# Nanobody variants against a bacterial stress-response A/B barrel protein

The target was a bacterial stress-response A/B barrel domain-containing protein.

Target sequence: MIRHIVMFSAKTPADLAAVRDGLAILGGIPHARRFEVGTNTKRDALSSDVDLIVYAEFDDEAALAAYKADPLYAESIARVRHLRDLRVVADYVVEDAVIADRRG

Starting nanobody: QLQLVESGGGLVQPGGSLRLSCEASGFTDGILLTGWYRQAPGKQRELVAYITDGGSIGYADSVKGRFTISRDNAKNTVYLQMNSLRPEDTAIYYCAKFILSSSGRLDFYWGKGTPVTVSS

Structure prediction before any mutation:
């Protein structure tokens, strides 16, 4: 399983809603097991650069590739690219991760 | 009450045409886009076409040049014109509306689906 994490910033505070709405379109793509757009609470002292987080889960690389090839992926880019500054992407394979799960 | 009702499906020969309709009621604000999806037996549901609130349109590669999405806002209806139909287009076709609520949650509203069979 792949976890796909993308961090964004809006160019201005007035652009935040438009960036969020443009990212939300990605939720119409059927290839993800889970899709979220989160608003950073900015309560952590190191949080200032990030406004929005896309979090998605994929069964494998083929599902992630199909997600990026979906027409709604290009539509989201078209809405967001001129309104955002930061875009940082990280993917990791869950089976390779160090996991501490202490919830019962 | 929010409702989506698909119609226009049926049995058609290869090379034929169908026009699907998706009539919406109770939707006023917050619509992000309307999409047509399809699901064949034993397959994952896939996006076929979409139209956004701003009028931007996109298609899956498998249907480009054969299918056309359009909208009549006066009737609260989105259409899918399907031409040059092939047996692989056989599926249940679903209309969906994606709504971003004031609380910031993405709500998906699905129709019940309209079956399309392309067969000799």
């Amino acid at each position: 399983m792949i976890r796909h994490i993308v961090m964004f910033s809006a160019k201005t505070p007035a652009d935040l809603a438009a960036v969020r709405d443009g990212l939300a379109i990605l939720g119409g793509i059927p290839h993800a097991r889970r899709f979220e757009v989160g608003t950073n609470t900015k309560r952590d002292a190191l949080s200032s650069d990030v406004d929005l987080i896309v979090y998605a889960e994929f069964d494998d690389e083929a599902a992630l590739a199909a997600y990026k090839a979906d027409p709604l992926y290009a539509e989201s880019i078209a809405r967001v690219r001129h309104l955002r500054d930061l875009r940082v992407v990280a993917d990791y394979v869950v089976e390779d991760a160090v996991i501490a799960d202490r919830r019962g | 009450q929010l409702q989506l009702v698909e119609s226009g499906g049926g049995l058609v020969q290869p090379g034929g045409s169908l026009r699907l309709s998706c009539e919406a009621s109770g939707f006023t604000d917050g619509i992000l886009l309307t999409g047509w999806y399809r699901q064949a037996p034993g397959k994952q549901r896939e996006l076929v076409a979409y139209i956004t609130d701003g009028g931007s349109i996109g298609y899956a590669d498998s249907v480009k040049g054969r299918f056309t999405i359009s909208r009549d806002n006066a009737k609260n209806t989105v259409y899918l014109q399907m031409n040059s139909l092939r047996p692989e287009d056989t599926a249940i076709y679903y209309c969906a509306k994606f709504i971003l609520s004031s609380s910031g949650r993405l709500d998906f509203y699905w129709g019940k689906g309209t079956p399309v069979t392309v067969s000799s």

All structures were predicted, and every change in binding reflects a computational model's assessment of them, not a measurement.

## The CDR3 and CDR2 loops

The first round changed F to L at position 108, in the binder's CDR3 (numbered sequentially along the chain), and predicted affinity was essentially unchanged. F108 had rested against target G27 and G28, whereas the leucine made no lasting contact. The aromatic ring therefore appeared dispensable, and the starting design remained the current lead.

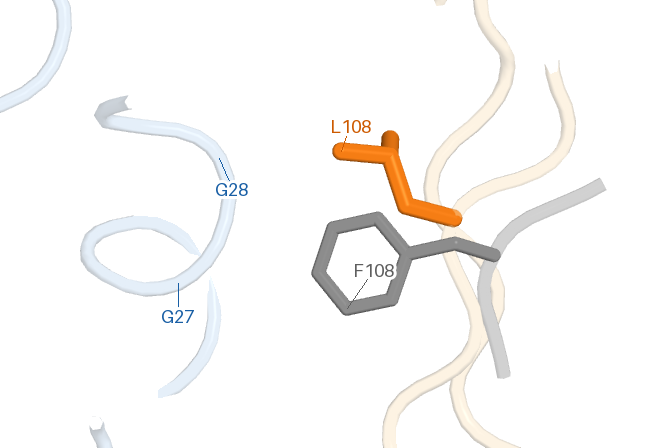
F to L at position 108 is shown with target G27 and G28, with the old side chain gray, the new one orange and the target residues blue. Dashes in these pictures mark polar contacts in a single prediction; the description keeps to bonds found in a majority of the models.

D to Y at position 53, in CDR2, ranked level with the current lead and was not kept. The salt bridge from binder D53 to target R79 disappeared, but binder T52 gained a hydrogen bond to that arginine, and framework residues Y37 and L47 reached target P30 and D70. These additions may have offset the lost charge pair.

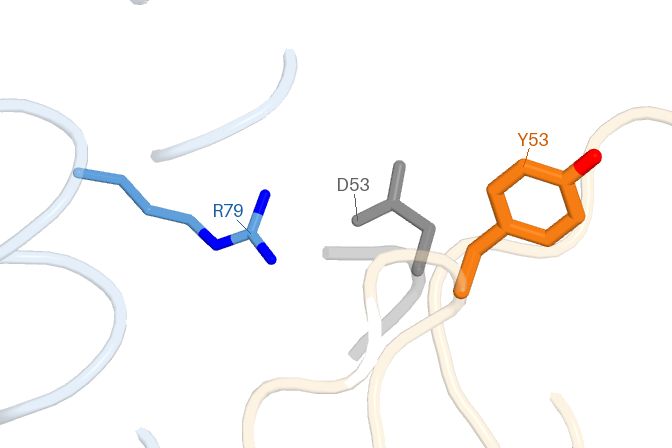
D to Y at position 53 is shown with target R79.

F to L at position 98, in CDR3, gave a predicted gain and was carried forward. The phenylalanine had touched target G28, while the leucine lay against I25 and G27. Binder Y37, L47 and L106 picked up target P30, D70 and F35, respectively, although binder F108 lost G27. Glycines leave the target's backbone exposed, and a smaller hydrophobic side chain may have let the binder settle more closely against it.

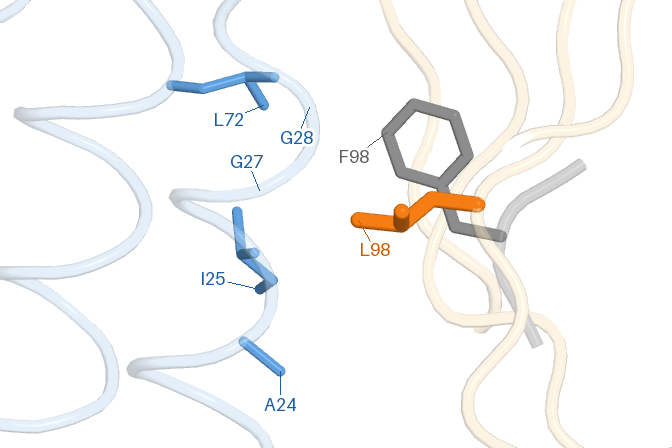
F to L at position 98 appears with target A24, I25, G27, G28 and L72.

With L to E at position 100, in CDR3, predicted affinity held steady, and the current lead stood. The leucine had lain against target D21. The glutamate formed a salt bridge with target R20 but placed its negative charge near that of D21, so attraction and repulsion may have cancelled.

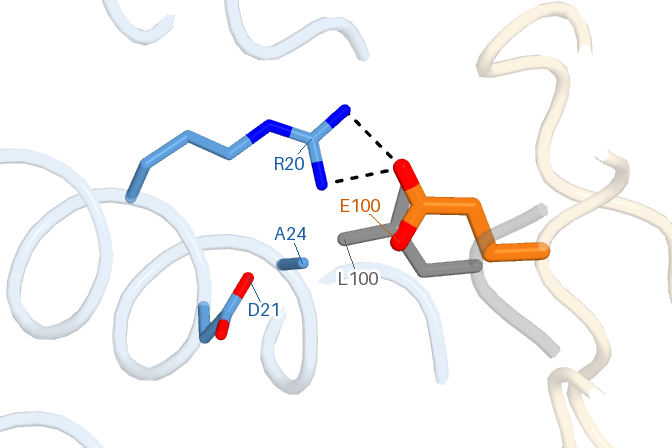
L to E at position 100 appears with target R20, D21 and A24.

T to N at position 52, in CDR2, ranked far worse and was discarded. The threonine had pressed against target E75 and hydrogen-bonded to R79. The variant could not be placed reliably on the target, so no new contacts were available to explain the loss. Threonine's compact, branched shape and hydroxyl may suit this site better than an amide.

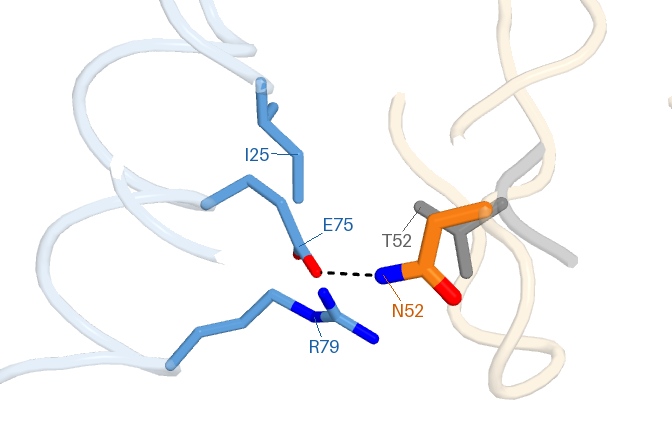
T to N at position 52 is drawn with target I25, E75 and R79.

## Beside target R20 and R79

After the substitution of G to L at position 104, in CDR3, predicted affinity rose, and the variant became the current lead. The glycine had made no persistent contact, whereas the leucine leaned on target R20. Arginine carries its charge at the end of a hydrocarbon stem, which probably offered the leucine a nonpolar surface.

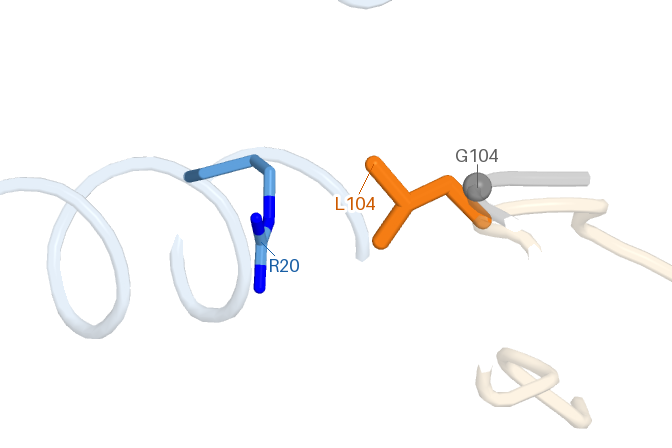
G to L at position 104 is shown with target R20.

G to L at position 54, in CDR2, ranked better and was retained. Where the glycine had made no regular contact, the leucine rested on target R79. That arginine also regained its salt bridge with binder D53 while losing its hydrogen bond to binder T52. The leucine may have both covered the arginine's stem and helped orient its charged end.

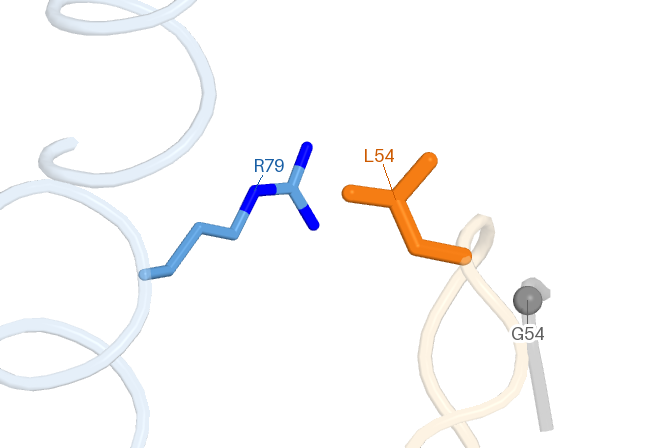
G to L at position 54 is shown with target R79.

## Around target L72 and G28

Y to V at position 50, in CDR2, produced a predicted loss and was not kept. The tyrosine had spanned target P71, L72 and E75 and hydrogen-bonded to E75. Valine reached only L72, suggesting that the site needed the ring's breadth, its hydroxyl or both.

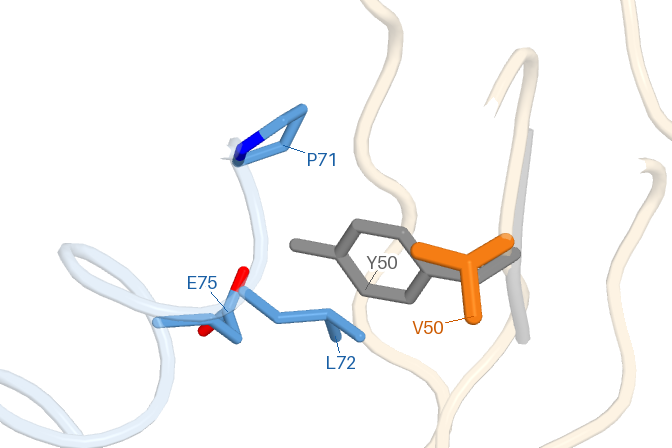
Y to V at position 50 appears with target P71, L72 and E75.

The next round changed F to P at position 108, and predicted affinity fell sharply, leaving the current lead in place. The contact with target G28 vanished, and binder L104 came away from target R20, although binder L33 and L98 gained target I25 and G28. Leucine had earlier lost contact here without penalty, so the likelier cause was proline's constrained backbone, which may have distorted CDR3.

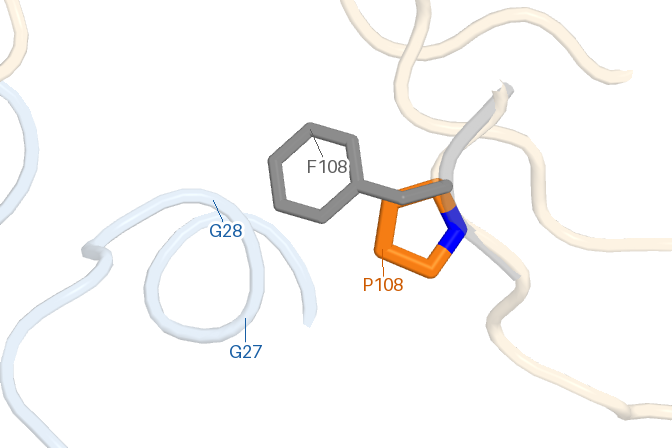
F to P at position 108 appears with target G27 and G28.

L to F at position 33, in CDR1, ranked worse and was dropped. Both side chains touched target L72, but the surroundings changed. Framework Y37 lost its hydrogen bond to the backbone of target G28, and binder L47 and L98 lost target P71 and G27, with only binder L106 gaining a contact, at G27. The bulkier ring may have pushed nearby parts of the interface apart.

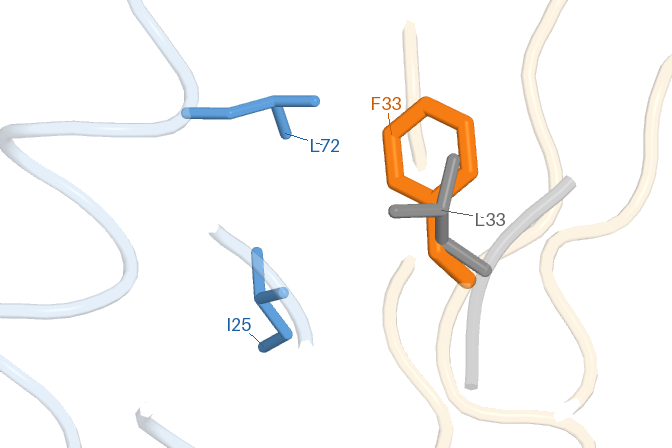
L to F at position 33 is drawn with target I25 and L72.

I to E at position 99, in CDR3, left predicted affinity about where it was, and the current lead was unchanged. Neither residue engaged the target consistently, which probably explains why the added charge was tolerated.

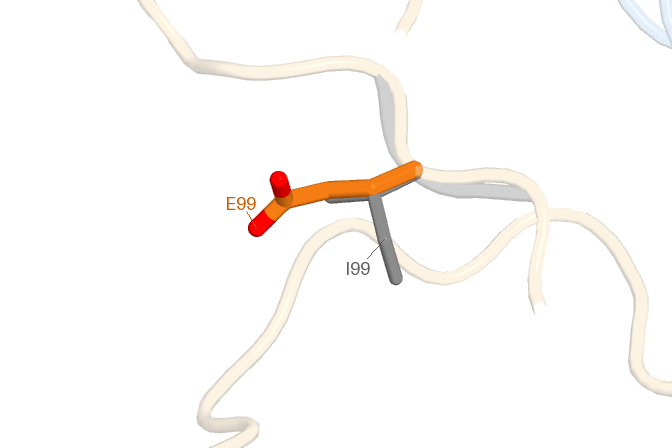
I to E at position 99 is shown with no target residue near enough to be drawn.

With Y to K at position 50, predicted affinity decreased, and the tyrosine was retained. Lysine still lay against target L72 and E75, but it lost P71 and the hydrogen bond, and it formed no salt bridge with E75. Binder L33 and L47 also left target L72, and Y37 lost its hydrogen bond to target G28. New contacts around target I25, G27 and G28 evidently did not compensate. Together with the valine result, this suggested that the tyrosine's broad ring and hydroxyl fitted the site better than either a small hydrophobic group or a flexible, charged chain.

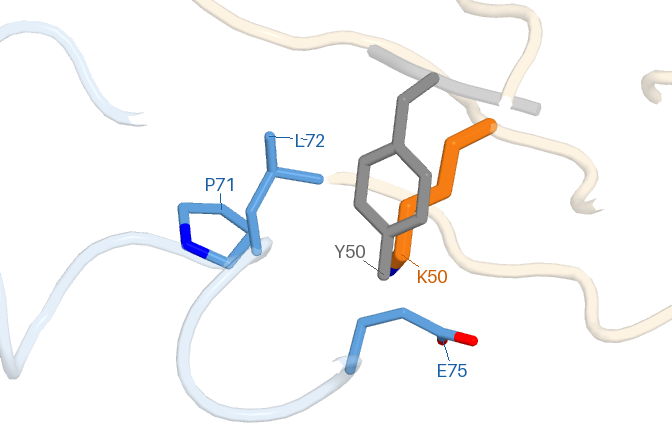
Y to K at position 50 is shown with target P71, L72 and E75.

## The base of CDR3

F to L at position 108, now made in a binder carrying L54, L98 and L104, increased predicted affinity and gave the new current lead. The phenylalanine had rested on target G28, while the leucine only grazed G27 and G28. Elsewhere, binder L98 gained target G28 and binder L100 gained target D21, so removing the ring may have let other CDR3 residues move closer. The same substitution had been neutral in the starting design, indicating that its effect depended on the rest of the sequence.

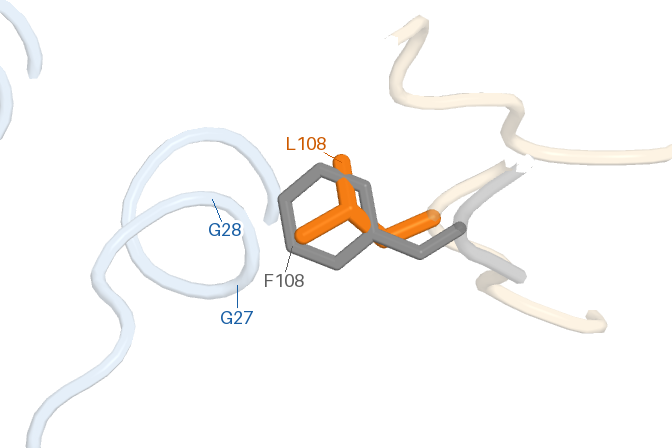
F to L at position 108 is drawn with target G27 and G28.

L to I at position 108 ranked about equally and was not adopted. Isoleucine, like leucine, merely brushed target G27 and G28. Framework Q44 gained a hydrogen bond to target H31, while binder L100 lost target D21. The position seemed to accept either aliphatic shape.

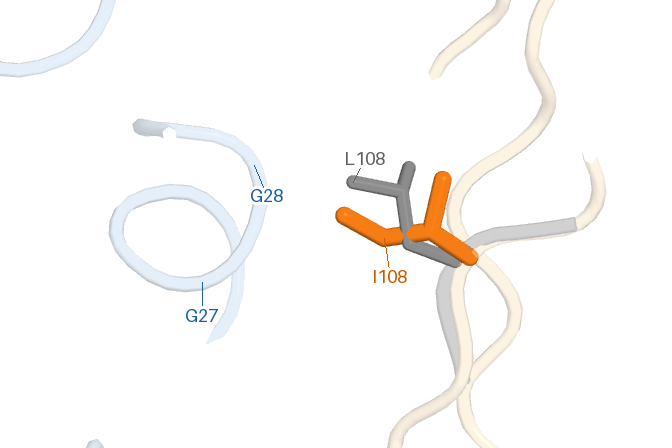
L to I at position 108 is drawn with target G27 and G28.

## Beside target E75 and A24

S to Y at position 56, in CDR2, brought a predicted loss and was set aside. The serine had hydrogen-bonded to target E75, which the tyrosine only skimmed, and binder L54 lost its contact with target R79. Both residues carry a hydroxyl, but the large ring probably put it in the wrong place and disturbed the loop.

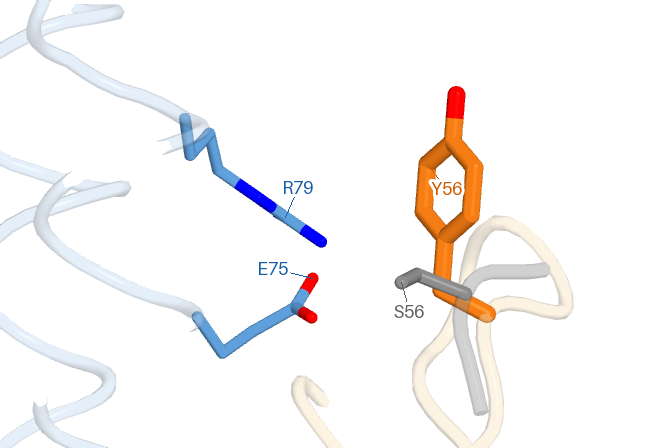
S to Y at position 56 appears with target E75 and R79.

L to E at position 32, in CDR1, ranked far worse, and the current lead stood. The leucine had sat against target A24, whereas the glutamate found no stable partner. Binder I31 gained a contact with target D21 and binder T52 a hydrogen bond to target R79, without rescuing the variant. A carboxylate is a poor match for alanine's methyl group, and repulsion from the nearby D21 may have added to the cost.

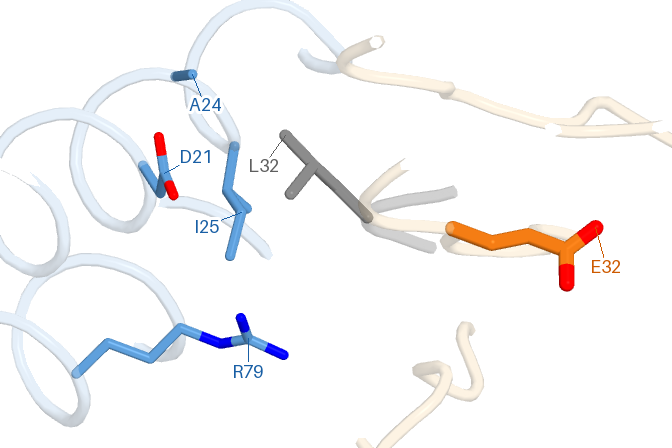
L to E at position 32 appears with target D21, A24, I25 and R79.

## The whole interface

The best design combined G to L at position 54, F to L at position 98, G to L at position 104 and F to L at position 108. It ranked far better than the starting design, and its interface was predicted with confidence.

Final nanobody: QLQLVESGGGLVQPGGSLRLSCEASGFTDGILLTGWYRQAPGKQRELVAYITDLGSIGYADSVKGRFTISRDNAKNTVYLQMNSLRPEDTAIYYCAKLILSSSLRLDLYWGKGTPVTVSS

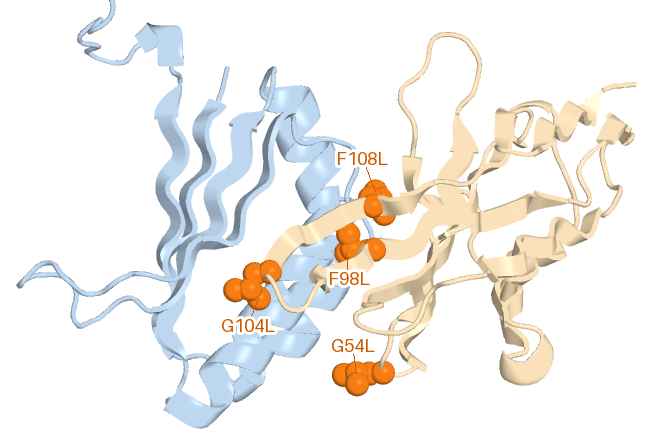
The final complex is shown with the target pale blue, the binder pale orange and the side chains that differ from the start as orange spheres.

The predictions favored a largely hydrophobic binder surface with a few well-placed polar groups. Along the target helix from P71 to R79, they favored a tyrosine at binder position 50, small hydroxyl-bearing residues at 52 and 56 beside target E75, and a leucine at 33 against target L72. Framework L47 and Y37, which were never varied, added packing and a hydrogen bond to the backbone of target G28. Along the target helix from R20 to G28, they favored medium-sized aliphatic side chains: leucine at binder positions 32 and 98 and, with the other substitutions in place, leucine or isoleucine at 108. Leucines at 54 and 104, lying against target R79 and R20, were preferred to glycines.

Adding a salt bridge at binder position 100 or removing one at 53 made little net difference to predicted affinity. The predictions argued against aromatic bulk at 33, 56 and 98 and against valine or lysine at 50, and most strongly against glutamate at 32, asparagine at 52 and proline at 108.